Student: The target is an NADP-dependent oxidoreductase from Actinomycetes, or possibly one domain of it.
Target sequence: MPEAIAFATYGDPEVLQPTGIDVPEPDPDQVRIAVRAVGVNPLDWKIRSGAMVTAMPVTLPHIPGLEFAGTVESVGDGVGDLAAGDEVFGRAPSAYASLLLADTARLRRRPDDLDVRRAAGLPVAAEAAHRALTELQVAAGETVLVHGAGGAVGNLAVQFALESGAHVVGTAGERERERLTRLGATQVTYGNGWADRVRAAAPGGVAAVLDASGADVLGESVRLVGGPARVLTLADPQAAQSLGVRFSSGAADEERTGEALDRVLALHRRGTLDVPLHEPIPLAGAARAHRAGEAGGLDGKLVLTVR
Starting binder: MTEEEKKQLGKFLSEVLEVFSFFPQPPQVKEANRKRFDAFSDEVKEEIKKIAENNEDVLKMLKKILGEE

In silico complex, binder last:
């Protein structure tokens, strides 16, 4: 019997409880997936806690989750390029489960040498990073500043920008210096004085800025670039409006998951994909994963494993 | 706008855009956010519309909650 983790009331992580589920046959352009791993994202616990209830009144009981890796169990009518037994990863709702439905447009085949737990943690962050860099029109030879380069989105943005031939400066904590340097980026410590450190690291200037941090960095970023047109934030729409900086949320009808997964797979084939992963937690430990994520300070992506 | 209205505007934009980036928006989500929008003063509503003129994501969000899509 398929099982899920759901909450029937908003509250602390302990509201997450196992429940039996019934997952219908896939519609056209859908597949039904035997889930092996699930990515954990801050939105999952924001919804569970009720912090988002005015914006996101979910139907209770609610099964969290936005991304997965797993095996195709069955395919809907019109699906010609996937079959039962294929390994895949991508985005889907209700992912804290042993079985789910996914749209074929939002997944890709997972190669055997890409670890299933790593694959499950990639789709959400990859889409955001890919979309932001595409909107910024980052090109080879340009210097790009990435704020929040140690986080899930910023880390992939660094890697995507480097793959495009850009020079990358990333603001991050000191503990990220070795990893960012190994990737080919220049690490600059965030916080007071960061802009001078960027100027020292990139004396030829900065062509574009991606803010994945949401810290108070946009004003000085506009000054570094010489205007707001090539500055984008994923995290601070109010400051973006005030400064004329682009905010990108990825409205559902412009979602680019497939393209982003193709970029991840290209990095993987080159042997350069680097995704820090927290020690995986069993699906039944979802409450523990939420406590860990809410406490902060993790040095890798949270993933839940399904047996 | 008052300082409280500025805070409420920022919270509205941040929360609604985050939700609309990850989910198909079922009717109850659209209805809830339409009610939040309708509860703003005319000054705040006009500011949101002005922001939408220069931000495609805000424009798309606004069209969805007002039922223009």
């Amino acid at each position: 019997m398929p099982e899920a983790i759901a909450f029937a009331t908003y509250g602390d992580p302990e509201v997450l409880q196992p429940t039996g589920i019934d997952v219908p046959e896939p519609d056209p352009d859908q597949v039904r997936i035997a889930v092996r791993a699930v990515g954990v994202n801050p939105l999952d616990w924001k919804i569970r806690s009720g912090a988002m209830v005015t914006a996101m009144p979910v139907t209770l009981p609610h099964i969290p989750g936005l991304e997965f890796a797993g095996t195709v169990e069955s395919v809907g009518d019109g699906v010609g390029d996937l079959a039962a037994g294929d390994e895949v990863f991508g985005r889907a709702p209700s992912a804290y489960a042993s079985l789910l439905l996914a749209d074929t447009a939002r997944l890709r085949r997972r190669p055997d040498d890409l670890d299933v737990r790593r694959a499950a943690g990639l789709p959400v962050a990859a889409e955001a990073a890919h979309r932001a860099l595409t909107e910024l029109q980052v090109a080879a030879g340009e210097t790009v500043l990435v704020h929040g380069a140690g986080g899930a989105v910023g880390n992939l943005a660094v890697q995507f920008a480097l793959e495009s031939g850009a020079h990358v400066v990333g603001t991050a904590g000191e503990r990220e210096r070795e990893r960012l340097t190994r990737l080919g980026a220049t690490q600059v410590t965030y916080g007071n004085g960061w802009a001078d450190r960027v100027r020292a690291a990139a004396p030829g200037g900065v062509a574009a800025v991606l803010d994945a941090s949401g810290a108070d960095v946009l004003g000085e970023s506009v000054r570094l670039v010489g205007g707001p047109a090539r500055v984008l934030t994923l995290a601070d729409p109010q400051a973006a409006q005030s400064l004329g900086v682009r905010f990108s949320s990825g409205a559902a009808d412009e979602e680019r998951t497939g393209e982003a997964l193709d970029r991840v797979l290209a990095l993987h084939r080159r042997g350069t994909l680097d995704v820090p992963l927290h020690e995986p937690i069993p699906l039944a430990g979802a409450a523990r994963a939420h406590r860990a994520g809410e406490a902060g300070g993790l040095d890798g992506k949270l993933v839940l494993t399904v047996r | 706008m008052t300082e409280e209205e500025k805070k409420q505007l920022g919270k509205f934009l941040s929360e609604v855009l985050e939700v609309f980036s990850f989910f198909p928006q079922p009717p109850q989500v659209k209805e809830a956010n339409r009610k939040r929008f309708d509860a703003f003063s005319d000054e705040v509503k006009e500011e949101i519309k002005k922001i939408a003129e220069n931000n495609e994501d805000v424009l798309k969000m606004l069209k969805k909650i007002l039922g223009e899509e």
Every structure and every outcome here is a model-based prediction, and none has been tested experimentally. The first mutant changes D to S at position 57, in the binder's helix 4. How does it fare?

Tutor: It is disfavored by the calculation, so the starting design stays the running best. D57 hydrogen-bonds through its side chain to S249 on a target loop, reaching both that residue's backbone and its side chain. It also sits near the target's E254, a like charge. S57 has no reliably predicted position. Serine is polar but shorter and uncharged, so it probably can't replace aspartate's hold on the loop, even with the repulsion gone.

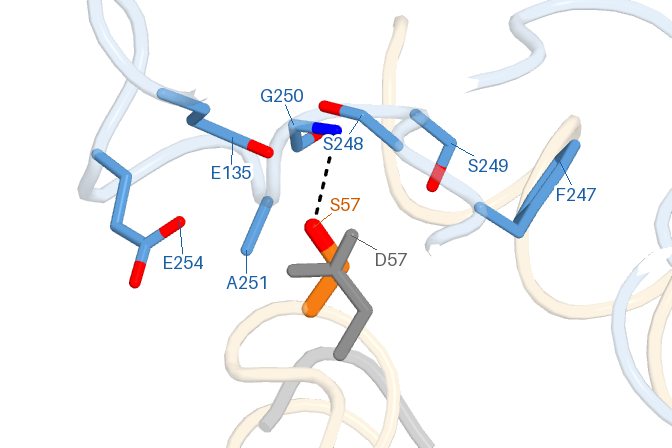
D to S at position 57, with the old side chain in gray, the new one in orange and target residues including S249, G250 and E254 in blue. In every panel, a dashed line is a polar contact in that particular model; some don't hold up in repeat predictions, and the text doesn't count them.

Student: Next, N to F at position 33, in helix 2. What does N33 do, and what happens with phenylalanine?

Tutor: The mutation is predicted to be very harmful, and N33 is kept. Its side chain hydrogen-bonds to the backbone of the target's A55, at a helix end, and rests against that residue. The model can't place F33 with confidence. Phenylalanine is bulky and has no polar group to renew the bond, which likely explains the loss.

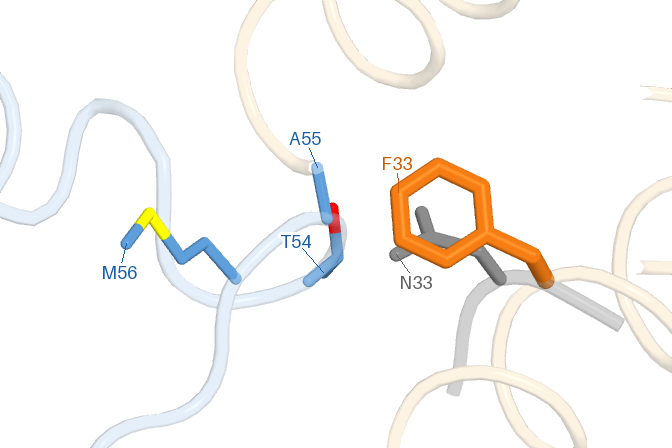
N to F at position 33, with the target's T54, A55 and M56.

Student: What about S to K at position 21, in helix 1, where the serine touches the target's S249?

Tutor: This one is predicted to diminish binding, and the running best is unchanged. S21 is a small side chain lying against the S249 loop, while K21 gets no trustworthy placement. A long, charged lysine is probably too much for a spot that held a small residue.

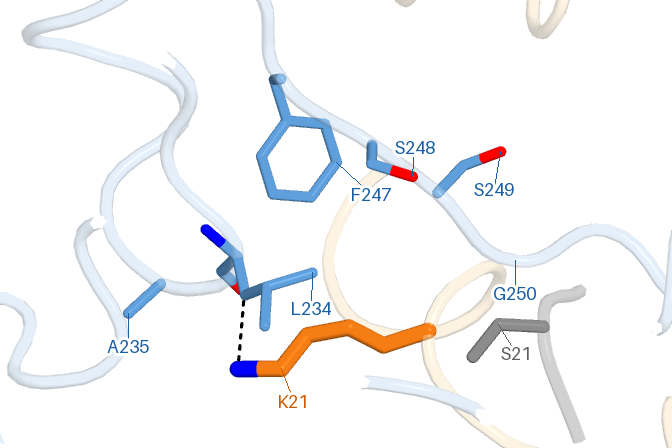
S to K at position 21, near the target's F247, S248, S249 and G250.

Student: Then Q to E at position 28, in helix 2. The glutamine hydrogen-bonds to the target's T59. Does the mutant keep that?

Tutor: The mutant is favored by the calculation and becomes the running best, yet that bond is gone: E28 has no steady contact with the target. Elsewhere, L13 now packs against P237, and the backbone of S21 bonds with the backbone of A252. D57 and K60 lose some packing, and D57 is no longer close to E254. These shifts are mixed, so the contacts don't clearly explain the gain.

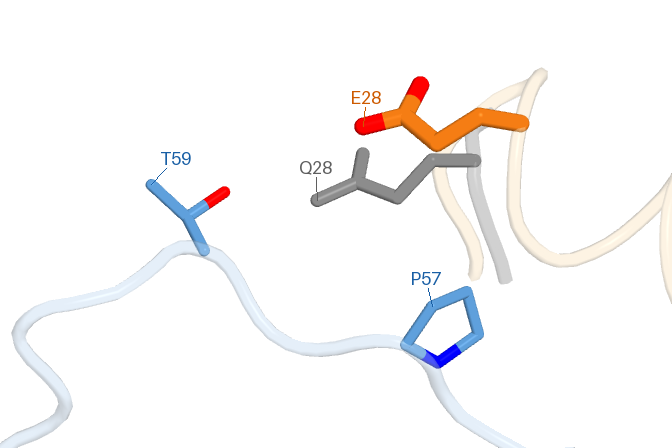
Q to E at position 28, with the target's P57 and T59.

Student: With E28 in place, take F to L at position 20, in helix 1. Its listed contact is through the backbone, isn't it?

Tutor: Yes, a backbone-to-backbone hydrogen bond with the target's A252. The mutation is predicted to be harmful, so F20 stays. L20's position is uncertain. Leucine has a backbone too, so the listed contact doesn't explain why the side chain matters.

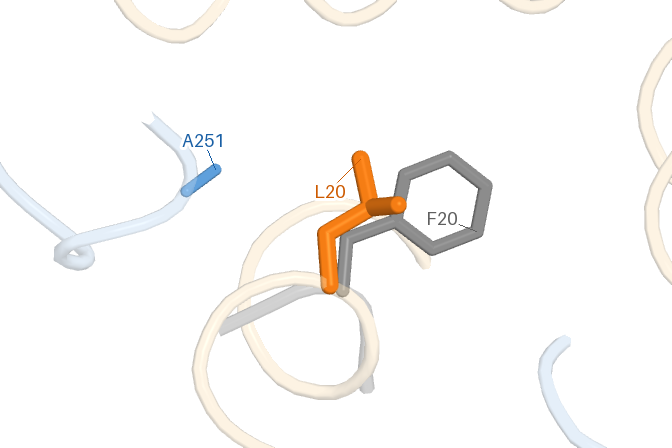
F to L at position 20, beside the target's A251.

Student: Now E to I at position 18, also in helix 1. What is the glutamate doing there?

Tutor: It forms a salt bridge with the target's K46 and packs against L43, both on a target helix. Replacing it is strongly disfavored by the calculation, and the running best holds. I18 has no dependable pose. Isoleucine is uncharged and can't pair with K46, a likely reason for the large drop.

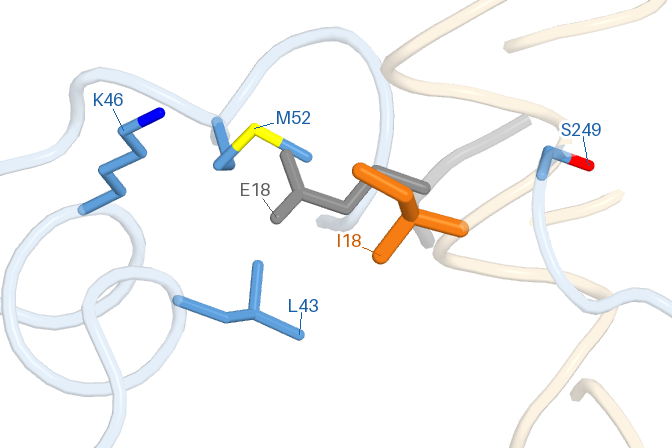
E to I at position 18, with the target's L43, K46 and M52.

Student: The next mutant has two mutations: L to R at position 17 in helix 1, and E to Y at position 47 in helix 3. How do they do together?

Tutor: Together they are predicted to diminish binding greatly, and neither is carried forward. L17 packs on the target's F247, and E47 hydrogen-bonds to Q241. Neither replacement is placed with confidence. Arginine puts a charge where a greasy side chain met an aromatic ring, which may hurt, but the two mutations were never separated, so the blame can't be assigned.

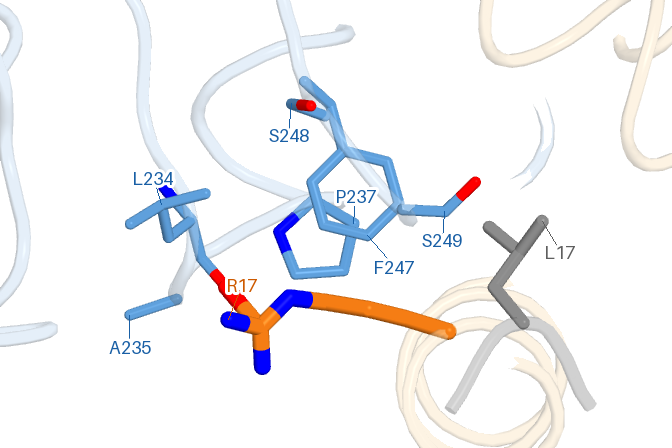
L to R at position 17, near the target's P237, F247, S248 and S249.

Student: Back to position 33, this time N to H. Histidine is polar, so could it stand in for asparagine?

Tutor: Not according to the prediction: the mutant comes out far worse, and N33 remains. The running best still has the side-chain bond to the backbone of A55, while H33 has no settled pose. Since histidine can also hydrogen-bond, polarity alone seems not to be enough; its larger ring may fit poorly here.

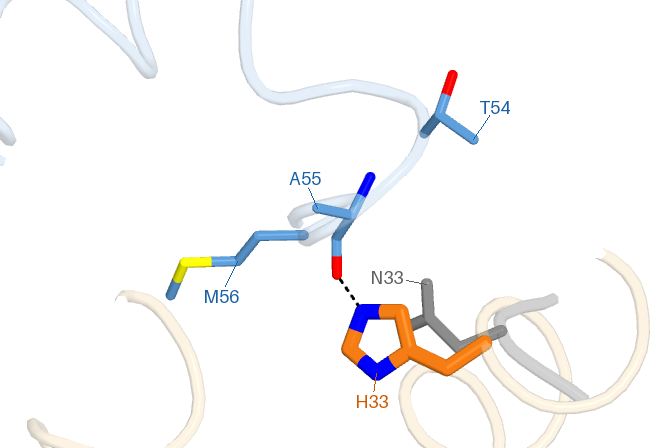
N to H at position 33, with the target's T54, A55 and M56.

Student: Another pair: F to Y at position 23, in the loop after helix 1, and N to Y at position 55, in the loop before helix 4. What changes?

Tutor: The pair is predicted to boost binding, and both tyrosines enter the running best. F23 already packed on I47, M56 and L66 of the target; Y23 keeps those and adds L43 and H62. N55 made one side-chain bond, to the backbone of F247. Y55 instead bonds to the backbone of A240, Q241 and V245, and packs on A240, Q241, R246 and F247. Tyrosine's ring and hydroxyl plausibly serve both needs at position 55, though the pair was only judged together.

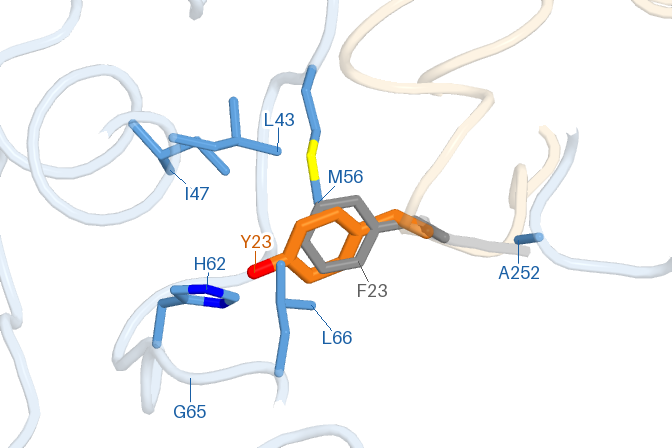
F to Y at position 23, with the target's L43, I47, M56, H62 and L66.

Student: Position 21 again, now S to A. In the running best, S21's side chain bonds to the backbone of S249 and G250. Does alanine pay for losing that?

Tutor: Apparently not: the mutation is predicted to be helpful, and A21 joins the running best. The side-chain bonds disappear, but the backbone bond with A252 survives, and V19 gains packing on M52. Lost bonds don't explain a gain, though a small side chain does seem to be tolerated here, unlike the long lysine.

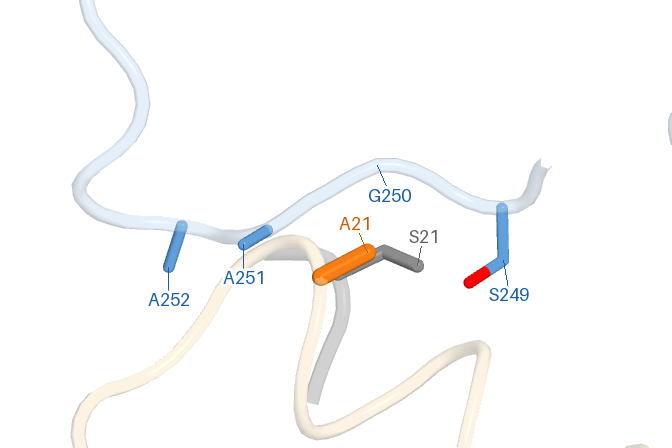
S to A at position 21, with the target's S249, G250, A251 and A252.

Student: K to I at position 11, in helix 1, looks peripheral, since the lysine only grazes the target's A51. Is it harmless?

Tutor: No, it is predicted to be severely harmful, and K11 stays. I11 can't be positioned reliably. So slight a contact doesn't account for so large a drop, and the other contacts offer no better reason.

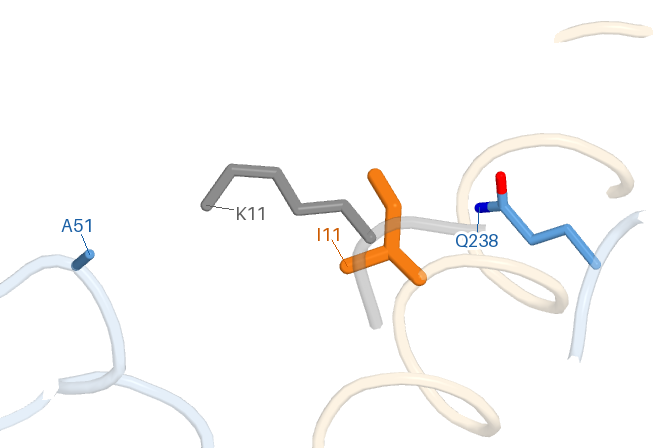
K to I at position 11, with the target's A51 and Q238.

Student: And N to M at position 33? Methionine is flexible and has no ring.

Tutor: The calculation disfavors it heavily, so asparagine is retained. N33 still bonds to the backbone of A55 and packs against it; M33 has no confident placement. Methionine is longer and greasy, and probably can't replace that polar contact.

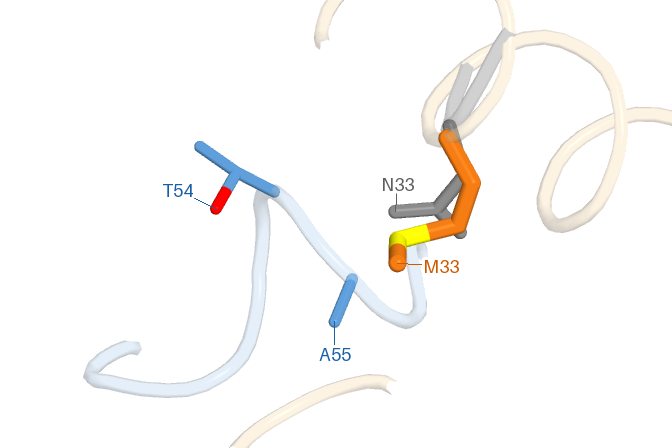
N to M at position 33, laid onto the earlier design's pose, with the target's T54 and A55.

Student: For position 18, what if the charge is reversed, E to K?

Tutor: Predicted binding falls sharply, and E18 is kept. In the running best it pairs with K46 and packs on L43 and M52. K18, whose pose is unclear, would bring a second positive charge near K46, so repulsion is a likely cause.

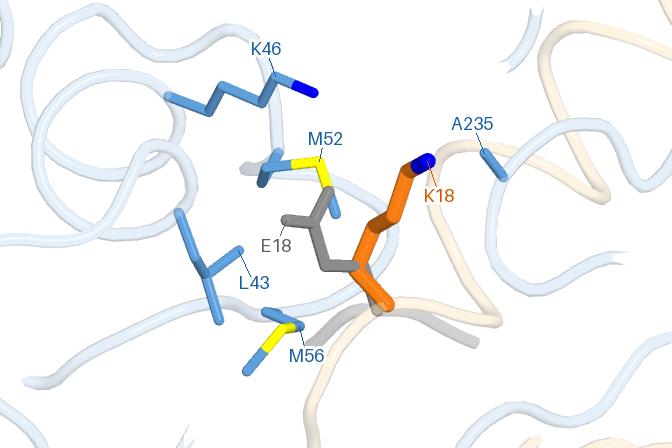
E to K at position 18, with the target's L43, K46 and M52.

Student: One more pair: L to F at position 13 in helix 1, and Y to F at position 55. The second removes only a hydroxyl. What follows?

Tutor: The pair is predicted to be very harmful, and the running best stands. L13 packs on P237, while Y55 bonds to the backbone of A240, Q241 and V245. Neither phenylalanine is placed confidently. F55 lacks the hydroxyl needed for such bonds, which may contribute, but L13F could be responsible as well.

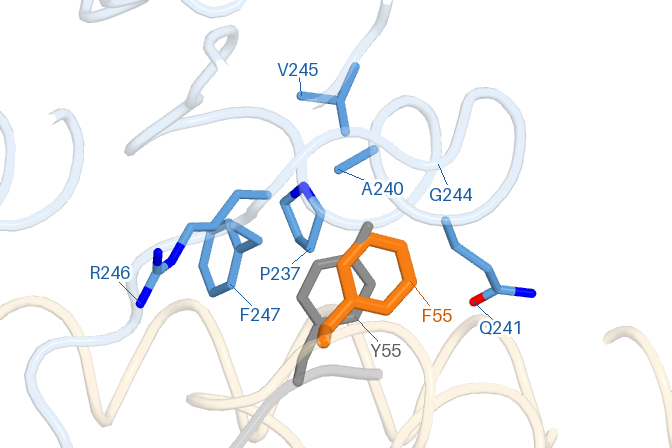
Y to F at position 55, with the target's A240, Q241, V245, R246 and F247.

Student: So which design finishes as the overall best?

Tutor: The one carrying Q28E, F23Y, N55Y and S21A, which is predicted to bind far better than the start.
Final binder: MTEEEKKQLGKFLSEVLEVFAFYPQPPEVKEANRKRFDAFSDEVKEEIKKIAENYEDVLKMLKKILGEE

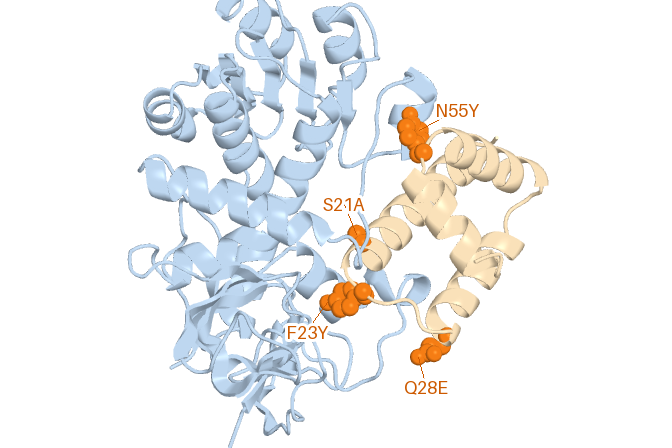
The whole final complex, with the target in pale blue, the binder in pale orange and the side chains that differ from the start as orange spheres.

Student: What does this target want from a binder, then?

Tutor: The predictions favor a negative side chain at position 18 to pair with the target's K46; both an uncharged and a positive replacement fare far worse. At position 33 they favor asparagine, bonded to the backbone of A55, over phenylalanine, histidine or methionine. Position 57 favors aspartate over serine, facing the S249 loop. Position 21 favors small alanine over serine, and serine over lysine.

Greasy contacts matter around these polar ones: F22 sits among L43, L66, R91 and V124, and L17 meets P237 and F247. Tyrosines at 23 and 55 look useful, but they were gained together, and the later loss at 55 came with a change at 13. The harm from arginine at 17 is similarly tied to the change at 47.

Avoid giving up the charge at 18 or putting bulk at 33. Be cautious, too, where contacts are a poor guide: glutamate is favored at 28 without a steady contact, while phenylalanine at 20 and lysine at 11 are favored over the replacements tried, for reasons the contacts don't show.